Interviewer: What is the target?

Designer: It is a bacterial thiamine-phosphate synthase, an enzyme of vitamin B1 synthesis, and the sequence may cover just one domain. The binder is a 112-residue nanobody. Every structure and binding outcome here is computed, and none is measured.

Interviewer: The target sequence is: MMLKGLYVITDEFLIKDEELEEKVELAILGGAKIVQLRDKIFDYNKKFERAKRILKISKKYNTLLIINDDPILAKEVNADGVHLGKDEDYYFGFAREILRNKIVGVSCYGDLERAIKFQNLGADYVAFGSVFPTKTKKSDVLKTTEIFKWAKSLLKIPIVAIGGINYENAHILIKMGVDMIAVVSGVFSGDVYSNSKKLSSIFGRN

The starting nanobody is: EVQLVESGGGLVQAGGSLRLSCVASGITGFPPEKAWYRQPPGNERDWVATIFRGLIYYADSVKGRFTVSRDNAKNTLYLQMNSLEPEDTATYYCWDYQNKIWGQGTLVTVSS

Co-folded model of the target and the binder:
């Protein structure tokens, strides 16, 4: 599968547990190509159960399931990969080893040197953000979107843009050559299908 | 309060062996998911080995030379290091996946 298009990230506060499958399916039907399960408050057994529920849907629609922060969970549920933040930097070698050819993505924030490093270590994609201000996280907004042009010229692996992205501001990122846009509330807050459809359409305009 | 204390570091000649210990305190039932990391002088911490649900994974650079084991009665995780090389010189840290804490580290120096 190609690492390109709308990348949706779950939030256990925006999506009630009983709505998980429904909301994820709506995001996929609207055009999402990658789903990240991001659980911050559940224990391992609950995360496993939730990952299995989403995996069933992602397999039905031939979409990718990425697990946030937990390479062991990703391996045990047979997800398509893992995404690692800076608190998980020390996990990269371990994740690469146990996941073999599965996807390992890395958050690089505004740090192009970090992105080059992890590409060379074997990451399958890198993410830059926060692109725009977001209510969830107020710090570390990128000083310029030019980092995406620089990254596109220097990196051979797919690039994800994340943070404060919505239908009105996403087009500039597509023009700069980003491969994926990652969204949480822009999809899962309000009408999930409609939000996903609008955001996915941006990739067709380019 | 959960604490991890590493010990067993020291100076050893190339080809020698050391056994590191990581003792966990303030933990009921000694959470099993742990890792060993090391930080060579002037470098970032590197992953060495992980034990998770009875499975043990090793970095390629130590595979065959290092062995993880544990003693549940003593709440202790071990790293047996054999055939040590100067490149193994580092401060070795224990990591607890459940509590997301590091120990303070134990220094291993391998002389040529």
């Amino acid at each position: 599968m190609m690492l390109k298009g709308l990348y949706v990230i779950t939030d256990e506060f925006l999506i009630k547990d009983e709505e998980l499958e429904e909301k994820v399916e709506l995001a996929i039907l609207g055009g999402a190509k990658i789903v990240q399960l991001r659980d911050k408050i559940f224990d391992y057994n609950k995360k496993f159960e939730r990952a299995k529920r989403i995996l069933k849907i992602s397999k039905k629609y031939n979409t990718l399931l990425i697990i946030n922060d937990d390479p062991i969970l990703a391996k045990e549920v047979n997800a398509d990969g893992v995404h690692l933040g800076k608190d998980e930097d020390y996990y990269f070698g371990f994740a690469r080893e146990i996941l073999r050819n599965k996807i390992v993505g890395v958050s690089c924030y505004g740090d192009l040197e970090r992105a080059i490093k992890f590409q060379n270590l074997g990451a399958d994609y890198v993410a830059f953000g926060s692109v725009f201000p977001t209510k969830t996280k107020k710090s570390d907004v990128l000083k310029t979107t030019e980092i995406f042009k620089w990254a596109k010229s220097l990196l051979k692996i797919p690039i994800v843009a994340i943070g404060g992205i919505n239908y009105e501001n996403a087009h500039i990122l597509i023009k700069m050559g980003v491969d994926m846009i990652a969204v949480v509330s822009g999809v899962f807050s309000g009408d999930v299908y409609s939000n996903s459809k609008k955001l996915s359409s941006i990739f067709g305009r380019n | 309060e959960v604490q991890l204390v590493e010990s067993g570091g020291g100076l050893v000649q190339a080809g020698g062996s050391l056994r590191l210990s990581c003792v966990a305190s303030g933990i009921t039932g000694f959470p099993p998911e742990k890792a060993w990391y090391r930080q060579p002088p002037g470098n970032e911490r590197d992953w060495v080995a992980t034990i998770f649900r009875g499975l043990i994974y090793y970095a390629d650079s130590v595979k065959g030379r290092f062995t993880v084991s544990r003693d549940n009665a003593k709440n202790t995780l071990y790293l047996q290091m054999n055939s040590l090389e100067p490149e193994d010189t580092a401060t070795y840290y224990c990591w607890d996946y459940q509590n997301k804490i590091w120990g303070q580290g134990t220094l291993v120096t391998v002389s040529s």

Where does it sit on the target?

Designer: On a mostly helical surface. With each chain numbered sequentially, the target offers the aromatic and hydrophobic Tyr44, Ile72, Tyr90, Tyr91, Phe94 and Ile98, along with charged residues such as Glu76 and Glu97. The nanobody meets them with CDR2, CDR3 and its framework. Each step is compared with the parent, the best design up to that point.

Interviewer: What happens with tyrosine 97 to arginine, in CDR3?

Designer: Predicted affinity increases greatly, and this becomes the parent. The tyrosine only packed against target Tyr91. Arginine keeps that packing and adds hydrogen bonds to Tyr91 and the backbone of target Asp69, so its long stem and polar tip probably both help. Elsewhere, binder Glu33, Trp47 and Leu55 gain packing on target Ile72, Ile98 and Glu76 respectively, while binder Lys63 loses its salt bridge to Glu97.

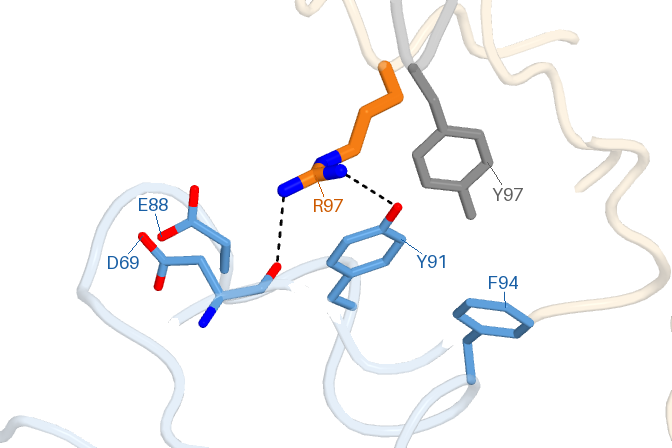
Tyrosine 97 to arginine, with the old side chain gray, the new one orange, and target Asp69, Glu88, Tyr91 and Phe94 blue. Here and below, any dashes link polar atoms that lie close in one sampled model; the text counts only contacts that most of the models share.

Interviewer: And leucine 55 to alanine, in CDR2?

Designer: That decreases predicted affinity, so leucine stays. It rests against target Glu76, whereas alanine makes no lasting contact. A methyl group is presumably too short to reach.

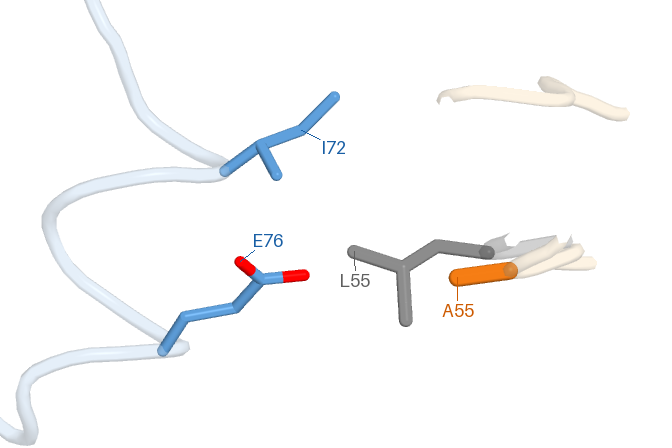
Leucine 55 to alanine, with target Ile72 and Glu76.

Interviewer: What about threonine 50 to isoleucine, also in CDR2?

Designer: Predicted affinity decreases, and the parent stands. Threonine lies against target Phe94, and isoleucine touches Tyr91 as well. Binder Trp47 also gains contacts with target Gly93 and Glu97. However, binder Glu33 leaves Ile72, Leu55 leaves Glu76, and Tyr57 leaves Ile98. The extra bulk may shift the fit at its neighbours' expense.

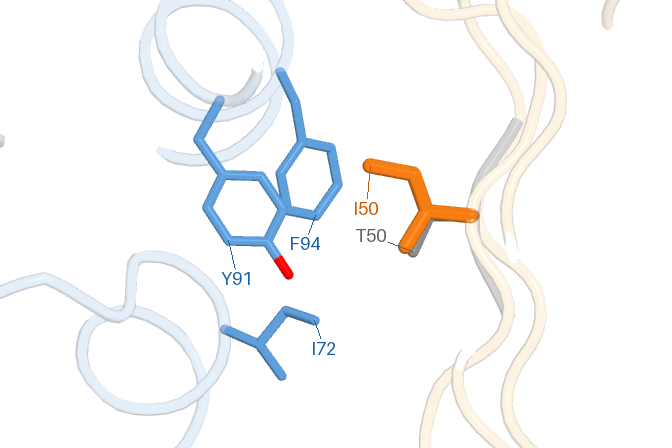
Threonine 50 to isoleucine, with target Ile72, Tyr91 and Phe94.

Interviewer: How does tryptophan 95 to tyrosine fare, in CDR3?

Designer: Predicted affinity is essentially unchanged, and tryptophan is kept. Although it touched target Tyr91 in the starting design, it has no consistent contact in this parent, and tyrosine only grazes target Tyr90. There seems to be little at stake in exchanging these rings.

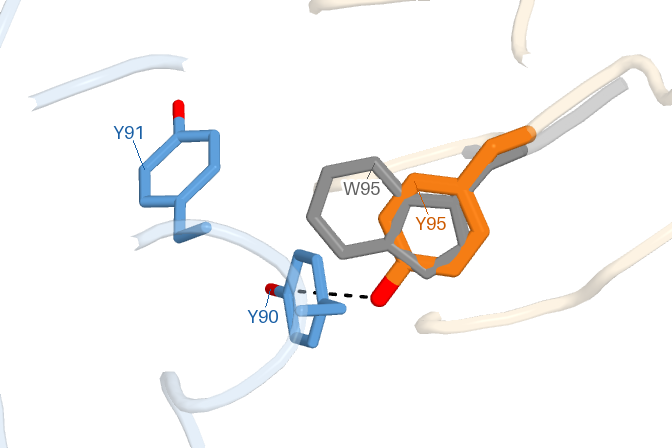
Tryptophan 95 to tyrosine, with target Tyr90 and Tyr91.

Interviewer: What does leucine 55 to arginine do?

Designer: It brings a large decrease in predicted affinity and is dropped. Arginine packs against target Glu76, as leucine does, and adds a salt bridge to it, so the contacts don't explain the loss. One possibility is that the charge pair fails to repay the cost of shedding water and immobilising a flexible side chain. With alanine also worse, a medium-sized hydrophobic residue appears to suit this position.

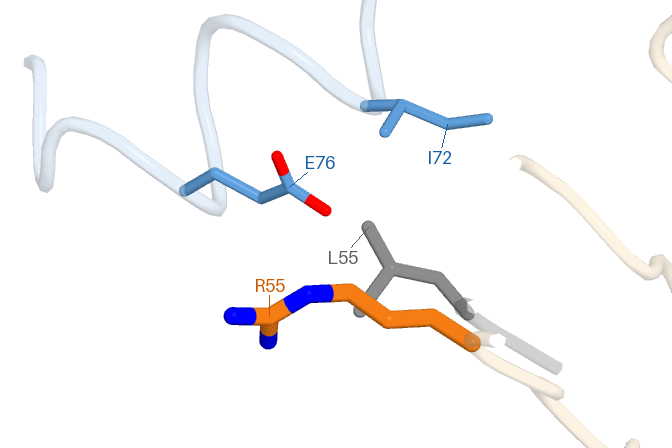
Leucine 55 to arginine, with target Ile72 and Glu76.

Interviewer: And phenylalanine 52 to isoleucine, in CDR2?

Designer: Predicted affinity decreases sharply, so phenylalanine remains. Its ring spans target Tyr44 and Ile72, while isoleucine reaches only Ile72. Binder Arg53 loses a hydrogen bond to target Asn45, Glu33 comes off Ile72, and Trp47 trades Ile98 for Gly93. Hydrophobicity alone seems insufficient without the reach of a flat ring.

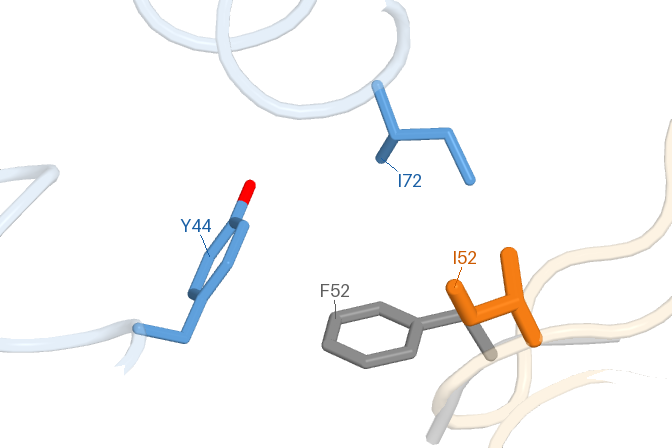
Phenylalanine 52 to isoleucine, with target Tyr44 and Ile72.

Interviewer: What comes of tyrosine 57 to asparagine, in the same loop?

Designer: A steep decrease in predicted affinity, and the parent is retained. Tyrosine nestles among target Ile72, Lys75, Phe94 and Ile98 and hydrogen-bonds to Glu76. With asparagine, the nanobody can't be placed reliably, so there are no new contacts to describe. A small amide probably cannot cover that largely nonpolar patch.

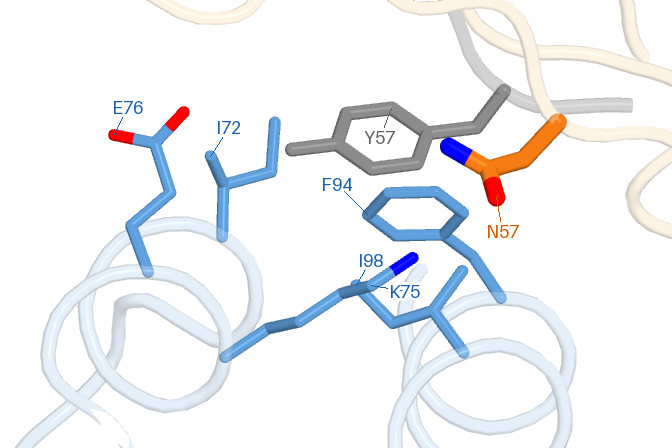
Tyrosine 57 to asparagine, with target Ile72, Lys75, Glu76, Phe94 and Ile98.

Interviewer: What about glutamate 33 to isoleucine, in CDR1?

Designer: Here predicted affinity decreases, and glutamate stays. Both side chains lean on target Ile72, but only glutamate hydrogen-bonds to target Tyr91. Losing that bond may contribute, since isoleucine has no polar group to offer the tyrosine's hydroxyl.

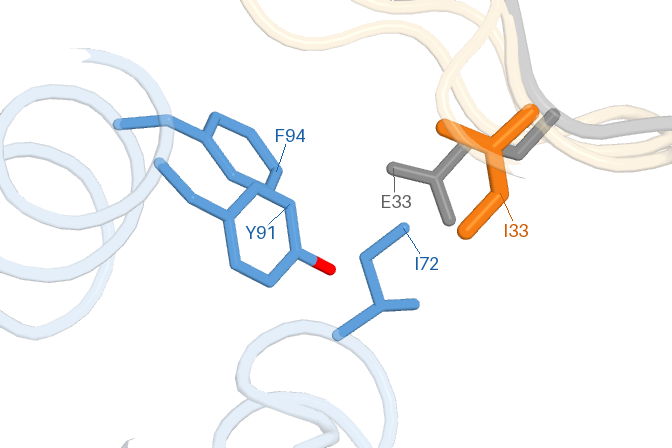
Glutamate 33 to isoleucine, with target Ile72, Tyr91 and Phe94.

Interviewer: And tyrosine 57 to glutamate?

Designer: The decrease in predicted affinity is large, and the substitution is discarded. As with asparagine, no trustworthy pose emerges to replace the tyrosine's broad packing and its bond to target Glu76. Glutamate could in principle pair with target Lys75, but it might also repel Glu76. What both substitutions remove is the ring, the likelier common cause.

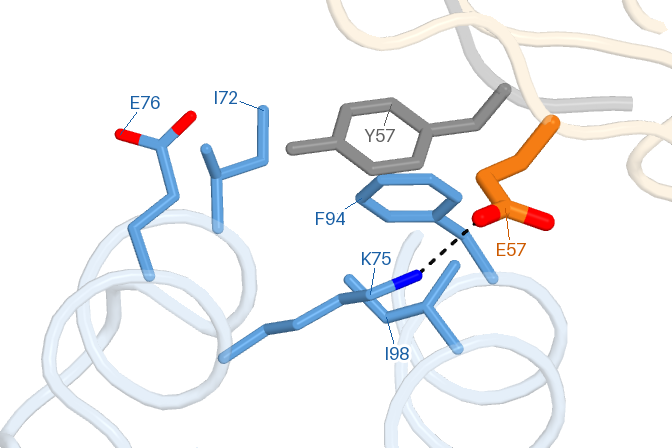
Tyrosine 57 to glutamate, with target Ile72, Lys75, Glu76, Phe94 and Ile98.

Interviewer: How about glutamate 33 to arginine?

Designer: Reversing the charge decreases predicted affinity, so the parent carries on. Arginine keeps the packing on target Ile72 and a hydrogen bond to Tyr91, and even adds a salt bridge to target Asp70. Those contacts don't account for the result, but they show that a bond to Tyr91 is not enough. Glutamate's particular size and charge may matter too.

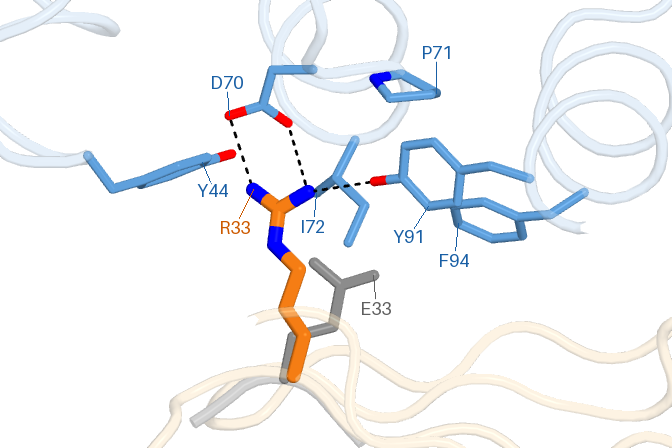
Glutamate 33 to arginine, with target Tyr44, Asp70, Ile72 and Tyr91 among the residues drawn.

Interviewer: What happens with glycine 54 to glutamate, in CDR2?

Designer: Predicted affinity increases, and this design becomes the parent, with Arg97 carried along. Neither glycine nor glutamate holds a contact with the target, so any explanation is indirect. Replacing a flexible glycine might steady the loop that carries binder Phe52, Leu55 and Tyr57, but that is conjecture.

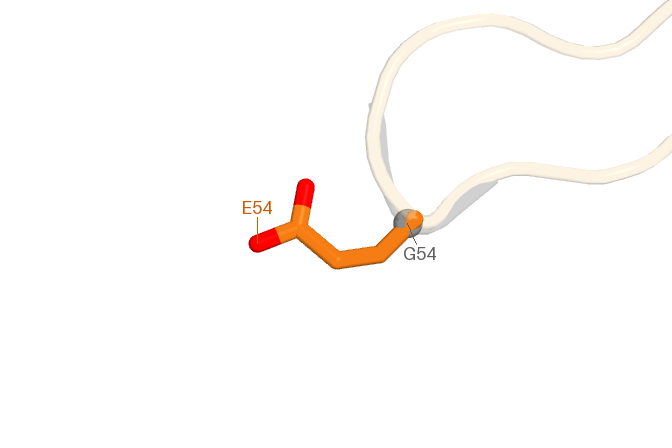
Glycine 54 to glutamate, with no target residue near enough to be drawn.

Interviewer: And threonine 28 to serine, in CDR1?

Designer: That leaves predicted affinity about where it was, and threonine is retained. Neither residue engages the target, so removing a methyl group here plausibly matters little.

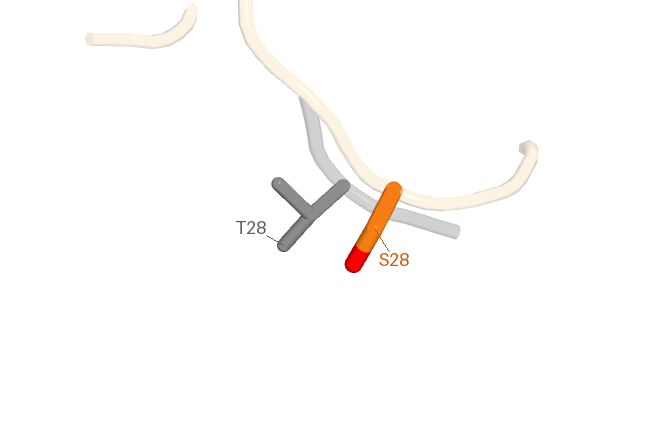
Threonine 28 to serine, with no target residue close enough to show.

Interviewer: What does phenylalanine 52 to threonine do?

Designer: Predicted affinity decreases markedly, and phenylalanine stays. Where the ring covered target Tyr44 and Ile72, threonine merely brushes Ile72. Binder Arg53 also loses its packing on Tyr44 and its hydrogen bond to Asn45. Together with the isoleucine result, this suggests that the ring both covers the patch and helps position its neighbour.

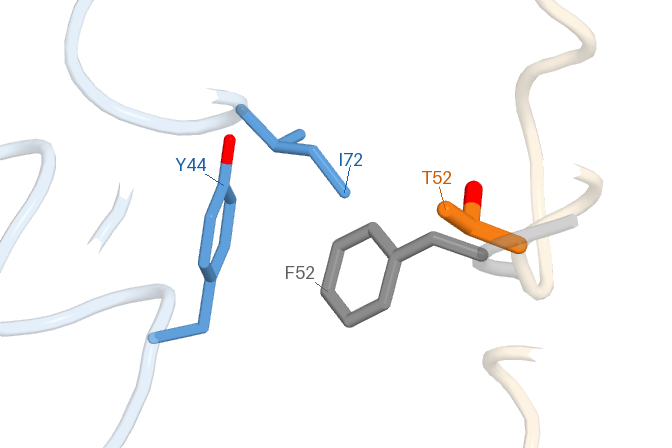
Phenylalanine 52 to threonine, with target Tyr44 and Ile72.

Interviewer: And phenylalanine 52 to tyrosine?

Designer: Predicted affinity decreases, though less than with isoleucine or threonine, and the parent is kept. Tyrosine still contacts target Tyr44 and Ile72, but binder Arg53 no longer packs on Tyr44. The ring seems to preserve much of the fit, while the added hydroxyl may disturb the arrangement nearby.

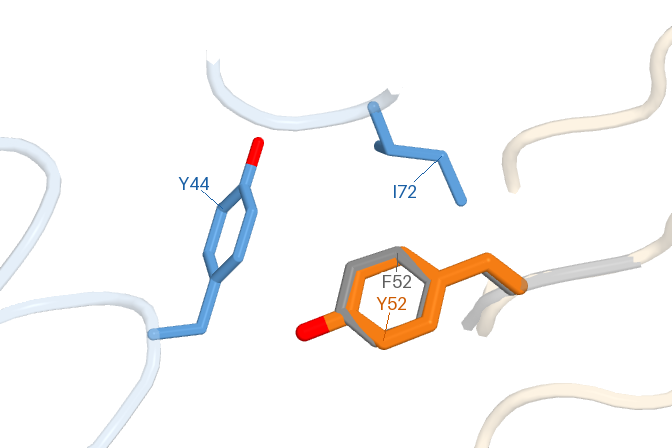
Phenylalanine 52 to tyrosine, with target Tyr44 and Ile72.

Interviewer: How does tyrosine 57 to tryptophan turn out?

Designer: It decreases predicted affinity and isn't adopted, although it costs less than asparagine or glutamate. Tryptophan retains the packing on target Ile72, Lys75, Phe94 and Ile98 but lacks the hydrogen bond to Glu76. Binder Glu33 also stops packing on target Tyr91, and Trp47 on Ile98. The site appears to need a ring, with tyrosine's size and hydroxyl fitting better.

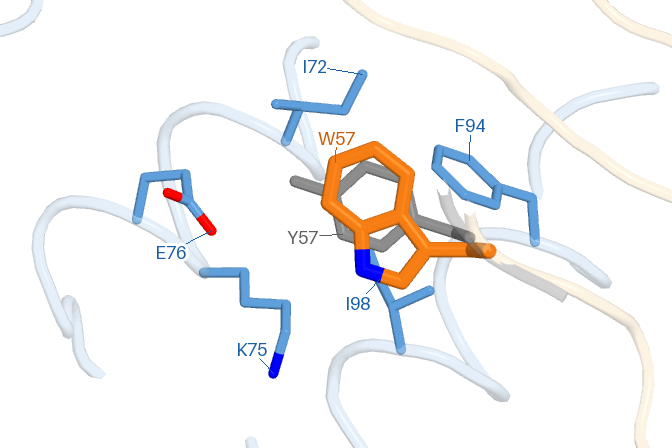
Tyrosine 57 to tryptophan, with target Ile72, Lys75, Glu76, Phe94 and Ile98.

Interviewer: What about glutamate 33 to tyrosine?

Designer: There is a large decrease in predicted affinity, so glutamate remains. In this parent it packs on target Ile72 and Tyr91 and hydrogen-bonds to the latter. Tyrosine keeps only the Ile72 contact, and binder Arg97 loses a salt bridge it makes in the parent to target Glu88. A bulky ring may disrupt this polar network.

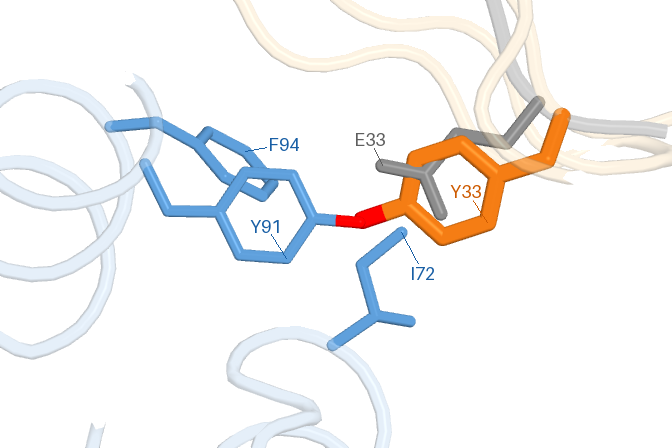
Glutamate 33 to tyrosine, with target Ile72, Tyr91 and Phe94.

Interviewer: Which design is best overall?

Designer: The one combining tyrosine 97 to arginine with glycine 54 to glutamate. Its predicted affinity is far higher than the starting design's, and its interface is modelled with confidence.

Its sequence is: EVQLVESGGGLVQAGGSLRLSCVASGITGFPPEKAWYRQPPGNERDWVATIFRELIYYADSVKGRFTVSRDNAKNTLYLQMNSLEPEDTATYYCWDRQNKIWGQGTLVTVSS

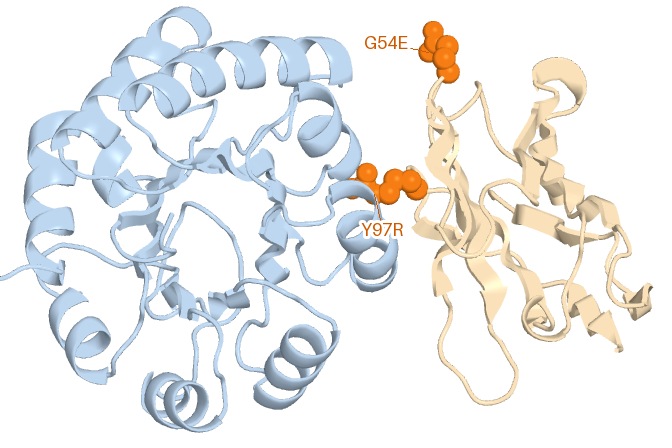
The final complex, with the target pale blue, the binder pale orange, and the substituted Glu54 and Arg97 as orange spheres.

Interviewer: So what does this target want from a binder?

Designer: The predictions favor closely fitted aromatic rings in CDR2: phenylalanine at 52 across target Tyr44 and Ile72, and tyrosine at 57 against Ile72, Lys75, Phe94 and Ile98, with a hydrogen bond to Glu76. Beside them, they favor a small threonine at 50 and a hydrophobic leucine at 55. Around target Tyr91 they prefer side chains that both pack and hydrogen-bond, namely glutamate at 33 and arginine at 97, which also reaches target Asp69 and Glu88. Glutamate at 54 helps for reasons that are unclear.

In the framework, binder Tyr37 and Trp102 hold target Tyr90, and Trp47 lies on Phe94, Glu97 and Ile98, though these positions are untested. Positions 28 and 95 tolerate the conservative substitutions tried.

Above all, the predictions argue against removing the rings at 52 and 57. They also disfavor enlarging those rings, adding bulk at 50, shortening 55 and replacing Glu33. An extra salt bridge is no guarantee either: arginine forms one at both 33 and 55, yet predicted affinity decreases each time.